# Reading a minibinder interface on a bacterial N-acetyltransferase domain

The target is a bacterial N-acetyltransferase domain-containing protein: MSPKTREAAEKGLPNALFTVTLYDKDRLIGMGRVIGDGGTVFQIVDIAVLKSYQGQGYGSLIMEHIMQYIKGVAVESTYVSLIADYPADKLYTKFGFIPTEPDSGGMYIKY

The starting design is a 70-residue minibinder: MEITEEEERFLKRKRAEMLRRRRGNVVPVEDDPDIEVFFFPADDDLDEEDRYYINLSLLYLFGSDVTLIA

Folding the sequences together gives this model.
């Protein structure tokens, strides 16, 4: 996993449309964020679970709350996307996400 | 990217305050009573300290042993 720099985090994290965190008592163990313009496009980013807590359905739990938020704000023509880190693609297909291939593909630049 | 001891102390102190002020944003997990979901829509009345708390929490996780899955 490539950590975000503090500079990038300070600039970008305040701009999320929706942030979810997951706690085990006092311990922060997971997160997820939704970014976008609030209407036409949304992107789900930064879904993460502490390694010692994986395999227990917490990624699904985070997604359930994200999708509840999105369903409450989405309108006709709203487009919601994510880049699934394998092997987590099965997690997202159960929430209705489909690959964009062969019609399109993901592309990136990392600075 | 580690948070400082002062930042960690702030997170612990602020969490209790956030739970009191934002009870509608906390959802207990039905099958796991120690697990809570804490969510923050951008259109809530979040002040600067609330935003700092949220951002610092995420920064803490970015520095932790996590697996990013999206």
């Amino acid at each position: 996993m490539s950590p975000k720099t503090r500079e990038a985090a300070e600039k970008g994290l305040p701009n999320a449309l929706f942030t979810v965190t997951l706690y085990d008592k006092d311990r922060l163990i997971g997160m997820g964020r939704v970014i976008g313009d609030g209407g036409t496009v949304f992107q789900i980013v930064d879904i993460a679970v502490l390694k010692s807590y994986q395999g227990q359905g917490y990624g699904s739990l985070i997604m359930e709350h994200i999708m509840q938020y999105i369903k409450g704000v989405a309108v006709e023509s709203t487009y919601v996307s994510l880049i699934a880190d394998y092997p987590a693609d099965k997690l997202y297909t159960k929430f209705g996400f489909i690959p964009t291939e062969p019609d399109s593909g993901g592309m990136y630049i990392k600075y | 990217m580690e948070i400082t001891e002062e930042e960690e102390r702030f997170l612990k102190r602020k969490r209790a305050e956030m739970l009191r002020r934002r009870r509608g944003n906390v959802v207990p997990v039905e099958d796991d009573p120690d697990i809570e979901v804490f969510f923050f829509p951008a259109d809530d009345d979040l002040d600067e300290e609330d935003r700092y708390y949220i951002n610092l929490s995420l920064l803490y996780l970015f520095g932790s042993d996590v697996t990013l899955i999206a």

The binder meets the target along two strand edges. Its second strand, with the loop residues at either end, makes backbone hydrogen bonds to the target stretch from L17 to K25. Its third strand, at the C-terminus, pairs with the target around D46 to K51. The binder's second helix lays hydrophobic side chains on target L13, T19, L28 and M31, while its first helix reaches target R6 and D26 with charged residues.

Every structure and binding outcome here is a computed prediction, and none comes from an experiment. Each candidate carries one swap and is compared with the parent sequence, meaning the best design up to that point.

## The two paired strands

The first candidate, A70N, ranks about the same as the starting design. Binder A70 ends the chain, hydrogen bonding through its backbone to target D46 and I47 and resting against I47 and Y92. Asparagine keeps that packing, adds target V45, and hydrogen bonds to the backbone of target I44, D46 and I47. The extra contacts bring no predicted gain, perhaps because a polar amide must give up water to make them. Alanine stays.

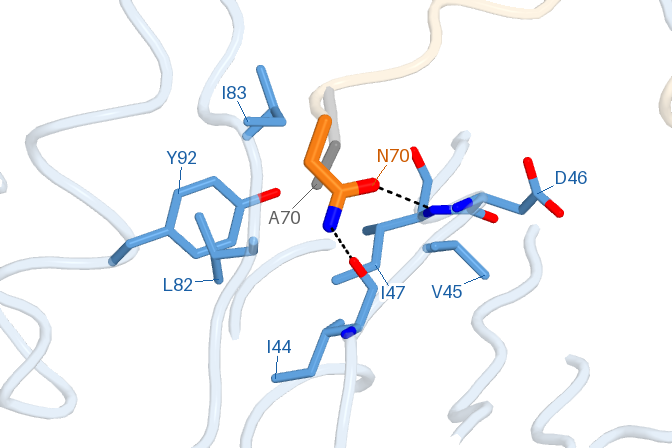
A70N near target V45, D46, I47 and Y92, with the old side chain in gray, the new one in orange and target residues in blue. Only one of the repeated predictions is pictured each time, with dashes for its possible hydrogen bonds; a bond that most other predictions lack is treated as absent in the text.

V37Q ranks far worse. In the parent sequence, binder V37 sits in the second strand and packs against target L61 and H65. With glutamine there is no reliable model of the complex, so no new contacts can be described. Valine is compact, nonpolar and at home in a strand, and a longer polar side chain plausibly suits both the strand and the neighboring leucine less well.

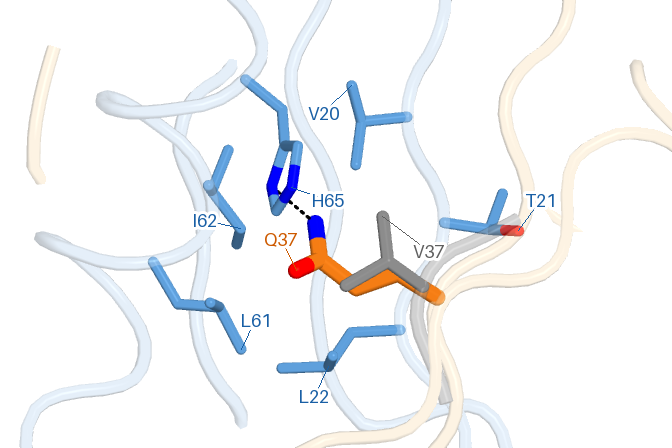
V37Q, shown with target L22, L61, I62 and H65.

## The helices beside target R6

L59A gives a predicted loss. Binder L59, in the second helix, lies against target R6, whose long side chain offers a partly nonpolar surface. Alanine only grazes target A9 and L13. Nearby, binder I54, L58 and Y60 lose their contacts with target T19, R33 and L28, respectively, though binder T67 gains packing on target Q54. The leucine may help seat the whole helix.

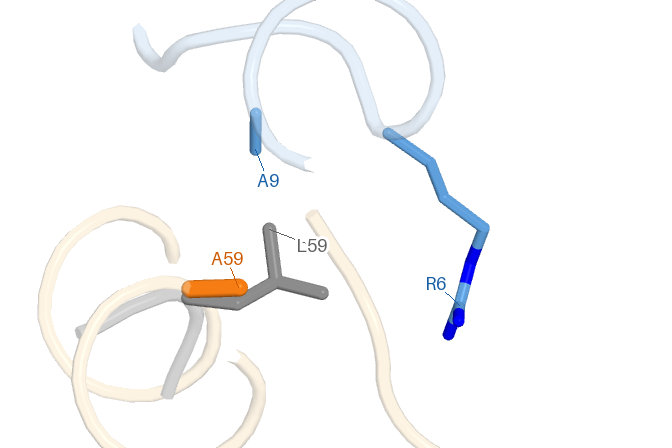
L59A beside target R6 and A9.

With E7H, predicted affinity is lower. Binder E7, in the first helix, forms a salt bridge with target R6, whereas histidine finds no lasting partner on the target. The same second-helix contacts disappear as with L59A. Histidine is mostly uncharged at neutral pH, so the likely cost is the missing charge pair. Both L59 and E7 remain in the parent sequence.

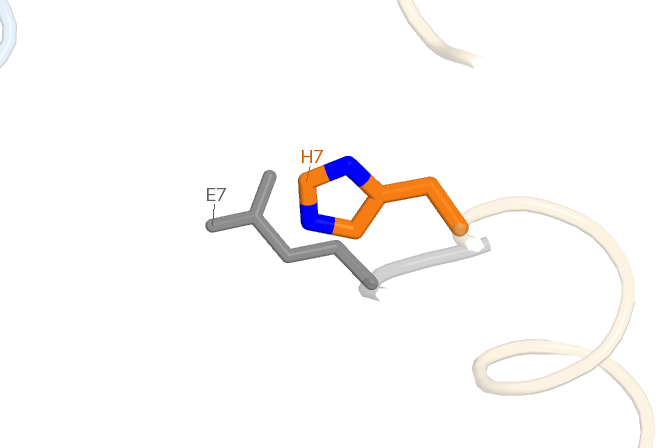
E7H, with the old binder laid onto the new pose and no target residue near enough to be drawn.

## The C-terminal strand

T67V ranks better. Binder T67 pairs its backbone with target V49 and hydrogen bonds to target Q54. Valine has nearly the same shape, with a methyl in place of the hydroxyl. It keeps the backbone pairing and trades the Q54 hydrogen bond for packing against target K51 and Q54, while binder A70 picks up a backbone hydrogen bond to target D85. Lysine and glutamine have polar tips but hydrocarbon stems, and covering those stems appears to be worth more than the old hydrogen bond. V67 joins the parent sequence.

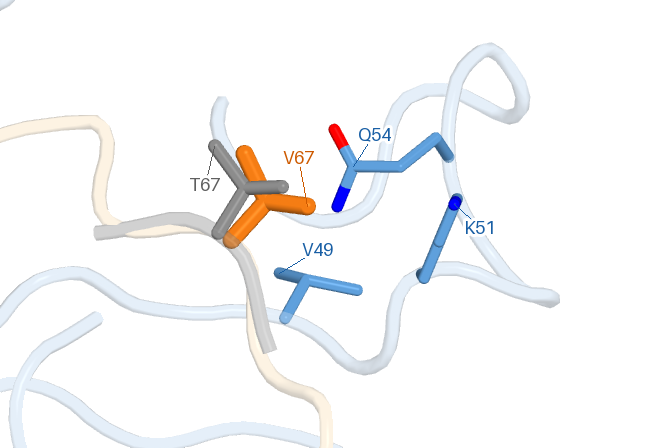
T67V among target V49, K51 and Q54.

A70N, now tried alongside V67, leaves predicted affinity essentially unchanged. Asparagine again reaches the backbone of target I44, D46 and I47 and packs on V45, I47 and Y92, but it lacks alanine's newly gained bond to target D85. In both backgrounds the position accepts asparagine without benefiting, and A70 is kept.

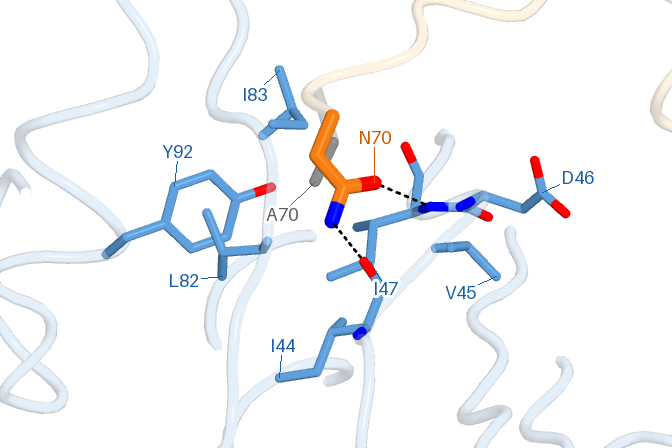
A70N in the V67 background, with target V45, D46, I47 and Y92.

## Side chains along the binder's strands

F39A is a predicted loss. Binder F39, in the second strand, packs against target F18. Alanine still touches F18, but a methyl offers much less surface than an aromatic ring. Other contacts shuffle: binder F40 gains target T19 as binder I54 loses it, for example, and binder Y60 loses target L28. The result suggests that the extent of the contact with F18 matters.

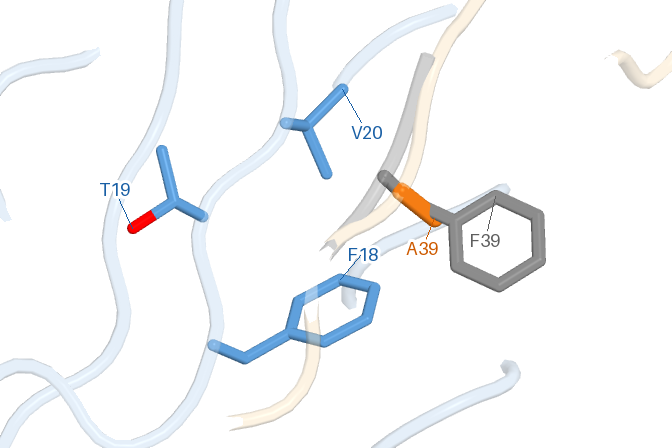
F39A next to target F18, T19 and V20.

Predicted affinity is much lower for A42K. Binder A42 sits in the loop just past the second strand, packing on target L17 and sharing a backbone hydrogen bond with it. Lysine keeps both and adds target A16. Farther away, binder V29 loses target L61, and binder L61 loses target I29. The local contacts do not explain so large a drop, although a long, charged side chain may be awkward at this nonpolar spot.

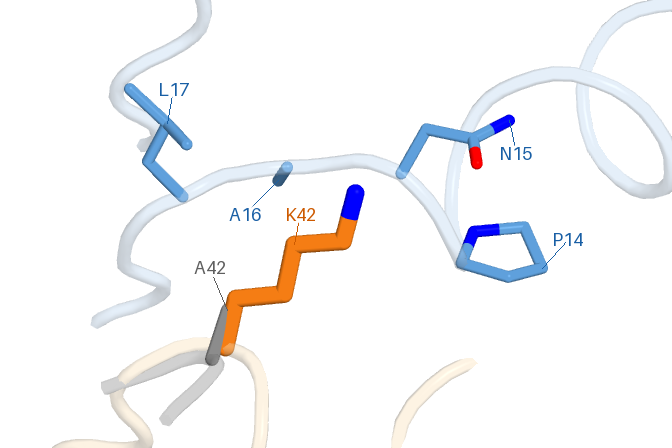
A42K near target P14, N15, A16 and L17.

V27A ranks worse. Binder V27, in the first strand, makes only glancing contact with target H65, and the smaller alanine actually packs against it. Binder F39 also gains H65, while binder Y60 loses target L28. These changes offer no clear reason for the outcome. One possibility is that valine supports the binder's own sheet, since it favors strands more than alanine does.

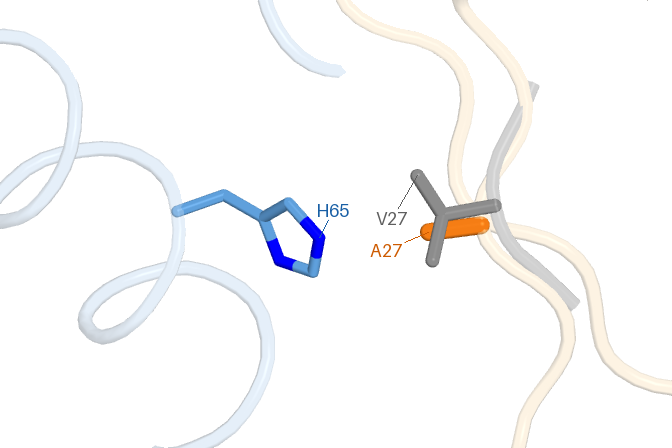
V27A beside target H65.

The I69W candidate also has lower predicted affinity. Binder I69, in the third strand, packs on target I47 and A88, with backbone hydrogen bonds to target I47, D85 and Y92. Tryptophan retains all of this, reaches target G59 and L91, and hydrogen bonds to target Q54. The large ring may crowd a site that isoleucine fills comfortably, though the contacts themselves show no penalty. The parent sequence still carries T67V alone.

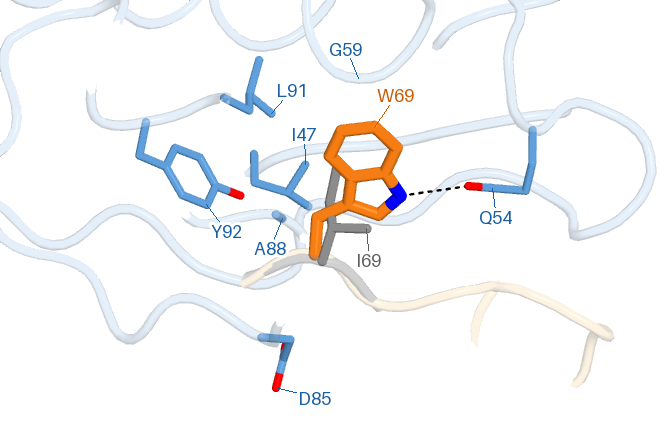
I69W surrounded by target I47, Q54, G59, D85, A88, L91 and Y92.

## Around target Y23 to D26

D34G brings a predicted gain. Binder D34, in the loop leading into the second strand, packs on target K25 and hydrogen bonds to its backbone, but it also places a negative charge close to target D24. Glycine keeps the backbone bond while giving up both the packing and the like-charge pairing, and binder D32 gains packing on target Y58. Relief of repulsion is the likely reason, possibly helped by glycine's freedom to adopt unusual loop angles. G34 is carried forward.

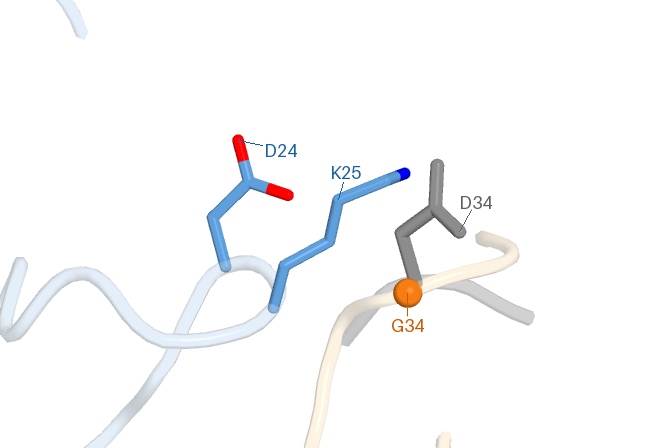
D34G next to target D24 and K25.

R15Q ranks below this new parent sequence. From the first helix, binder R15 packs on target Y23 and D26 and hydrogen bonds to the backbone of target K25. The shorter, neutral glutamine packs on and hydrogen bonds to Y23 but reaches neither K25 nor D26. Despite some gains elsewhere, binder Y53 loses its hydrogen bond to Y23, and the salt bridge from binder E7 to target R6 goes too. Arginine's length and positive charge probably suit this acidic turn better.

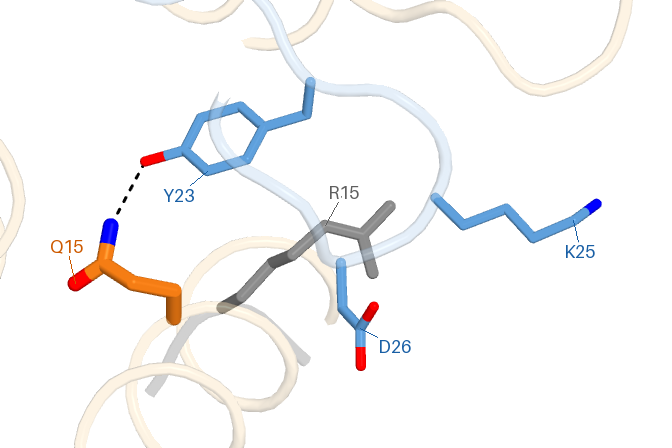
R15Q with target Y23, K25 and D26.

For E36F, predicted affinity is higher. Binder E36, in the second strand, meets target Y23 only through backbone hydrogen bonding. Phenylalanine preserves that and adds packing against the tyrosine. Binder V27 and N55 also gain packing on target H65 and P14, respectively, while binder R15 loses its bond to target K25 and binder D32 its packing on target Y58. An aromatic neighbor for Y23 is the simplest explanation, and removing another acid near target D24 and D26 may help. F36 enters the parent sequence, alongside G34 and V67.

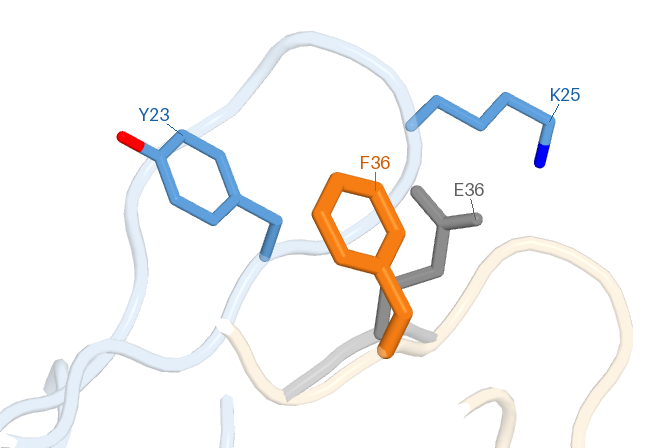
E36F beside target Y23 and K25.

## The patch around target F18, L61 and H65

V29I produces a large predicted loss. Binder V29 lies in a loop and packs against target L61, and isoleucine does the same. The contacts give no explanation for such a response to one added carbon. Space may be tight here, either against the target or within the binder.

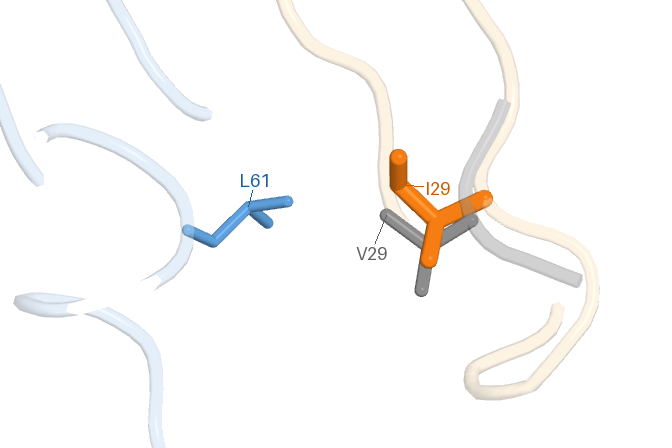
V29I next to target L61.

F39M ranks far worse as well. In the current parent sequence, binder F39 packs on target F18 and V20. Methionine keeps F18 but exchanges V20 for target H65. Binder V27 loses H65, binder F36 loses target Y23, and binder F38 loses a hydrogen bond to target T21. Together with F39A, this suggests that the position needs the broad, rigid ring, which neither a small nor a flexible nonpolar side chain replaces.

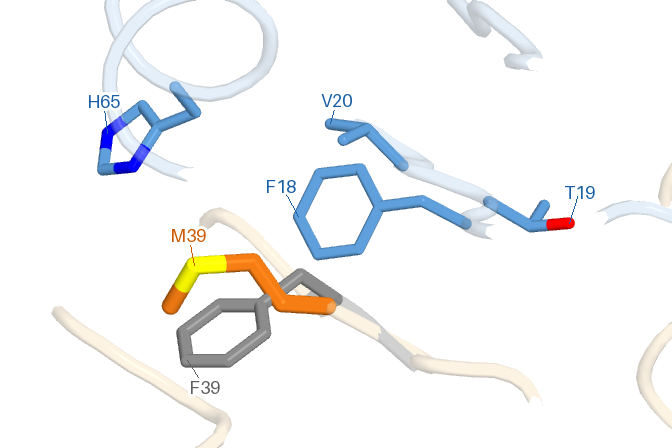
F39M among target F18, T19, V20 and H65.

## The third strand near target M1 and D46

With L68K, predicted affinity falls sharply. Binder L68 packs against target M1 and D46. Lysine keeps M1, loses D46 and forms a salt bridge with target D85. Some contacts appear elsewhere, but binder F36 and Y53 both lose hold of target Y23, and binder I54 loses target T19. The new charge pair apparently cannot make up for leucine's nonpolar fit.

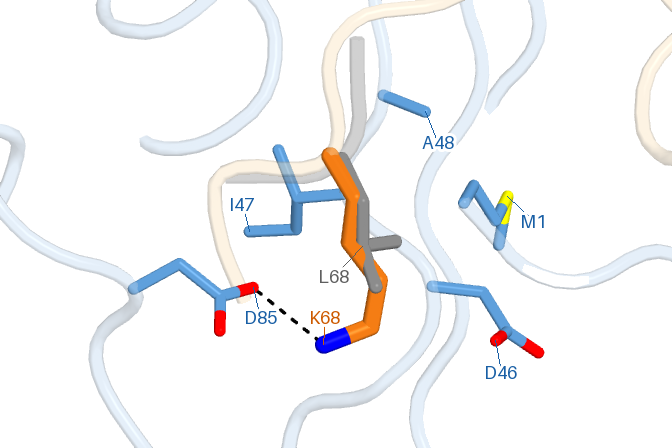
L68K with target M1, D46, I47, A48 and D85.

L68H, too, ranks far worse than the parent sequence. Histidine packs on target M1 and A48 in place of M1 and D46, and binder F36 again loses target Y23. Both polar replacements give up the D46 contact, which suggests that leucine's shape and hydrophobicity suit this spot despite the acids nearby.

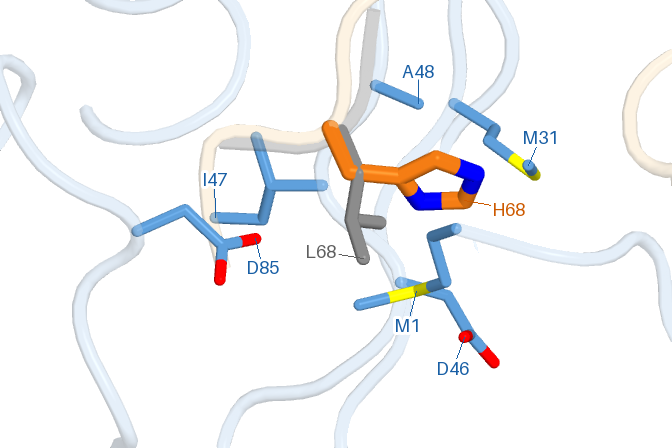
L68H near target M1, M31, D46, A48 and D85.

## The interface as a whole

The best design combines D34G/E36F/T67V. It ranks far better than the starting design, and its interface is modelled with confidence.

Its sequence is: MEITEEEERFLKRKRAEMLRRRRGNVVPVEDDPGIFVFFFPADDDLDEEDRYYINLSLLYLFGSDVVLIA

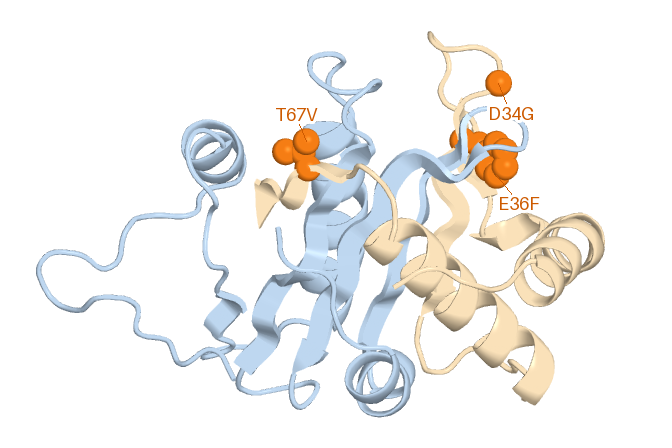
The whole final complex, with the target in pale blue, the binder in pale orange and the side chains that differ from the start as orange spheres.

The predictions favor a binder that pairs with both target strand edges and backs those hydrogen bonds with well-fitted nonpolar side chains. Along the second strand, that means aromatic F36 against target Y23, compact V37 against target L61 and H65, and aromatic F39 against target F18 and V20. Small A42 at the strand's end and neighboring V27 and V29 are best left alone. Along the third strand, the favored residues are V67 on target K51 and Q54, L68 on target M1 and D46, and I69 on target I47 and A88, with alanine or asparagine at position 70.

The binder's second helix contributes broad packing through L58, L61 and F62, though these were never varied, and leucine is favored over alanine at 59. Charge appears useful where it complements the target, with binder E7 facing target R6 and binder R15 near target D26, while glycine at 34 avoids placing an acid beside target D24.

The predictions argue against polar side chains at binder positions 37 and 68, extra bulk at 29, 42 and 69, and loss of the ring at 39. They also caution against choosing a swap just because it adds contacts, since tryptophan at 69 and lysine at 42 each touch more of the target and still rank worse.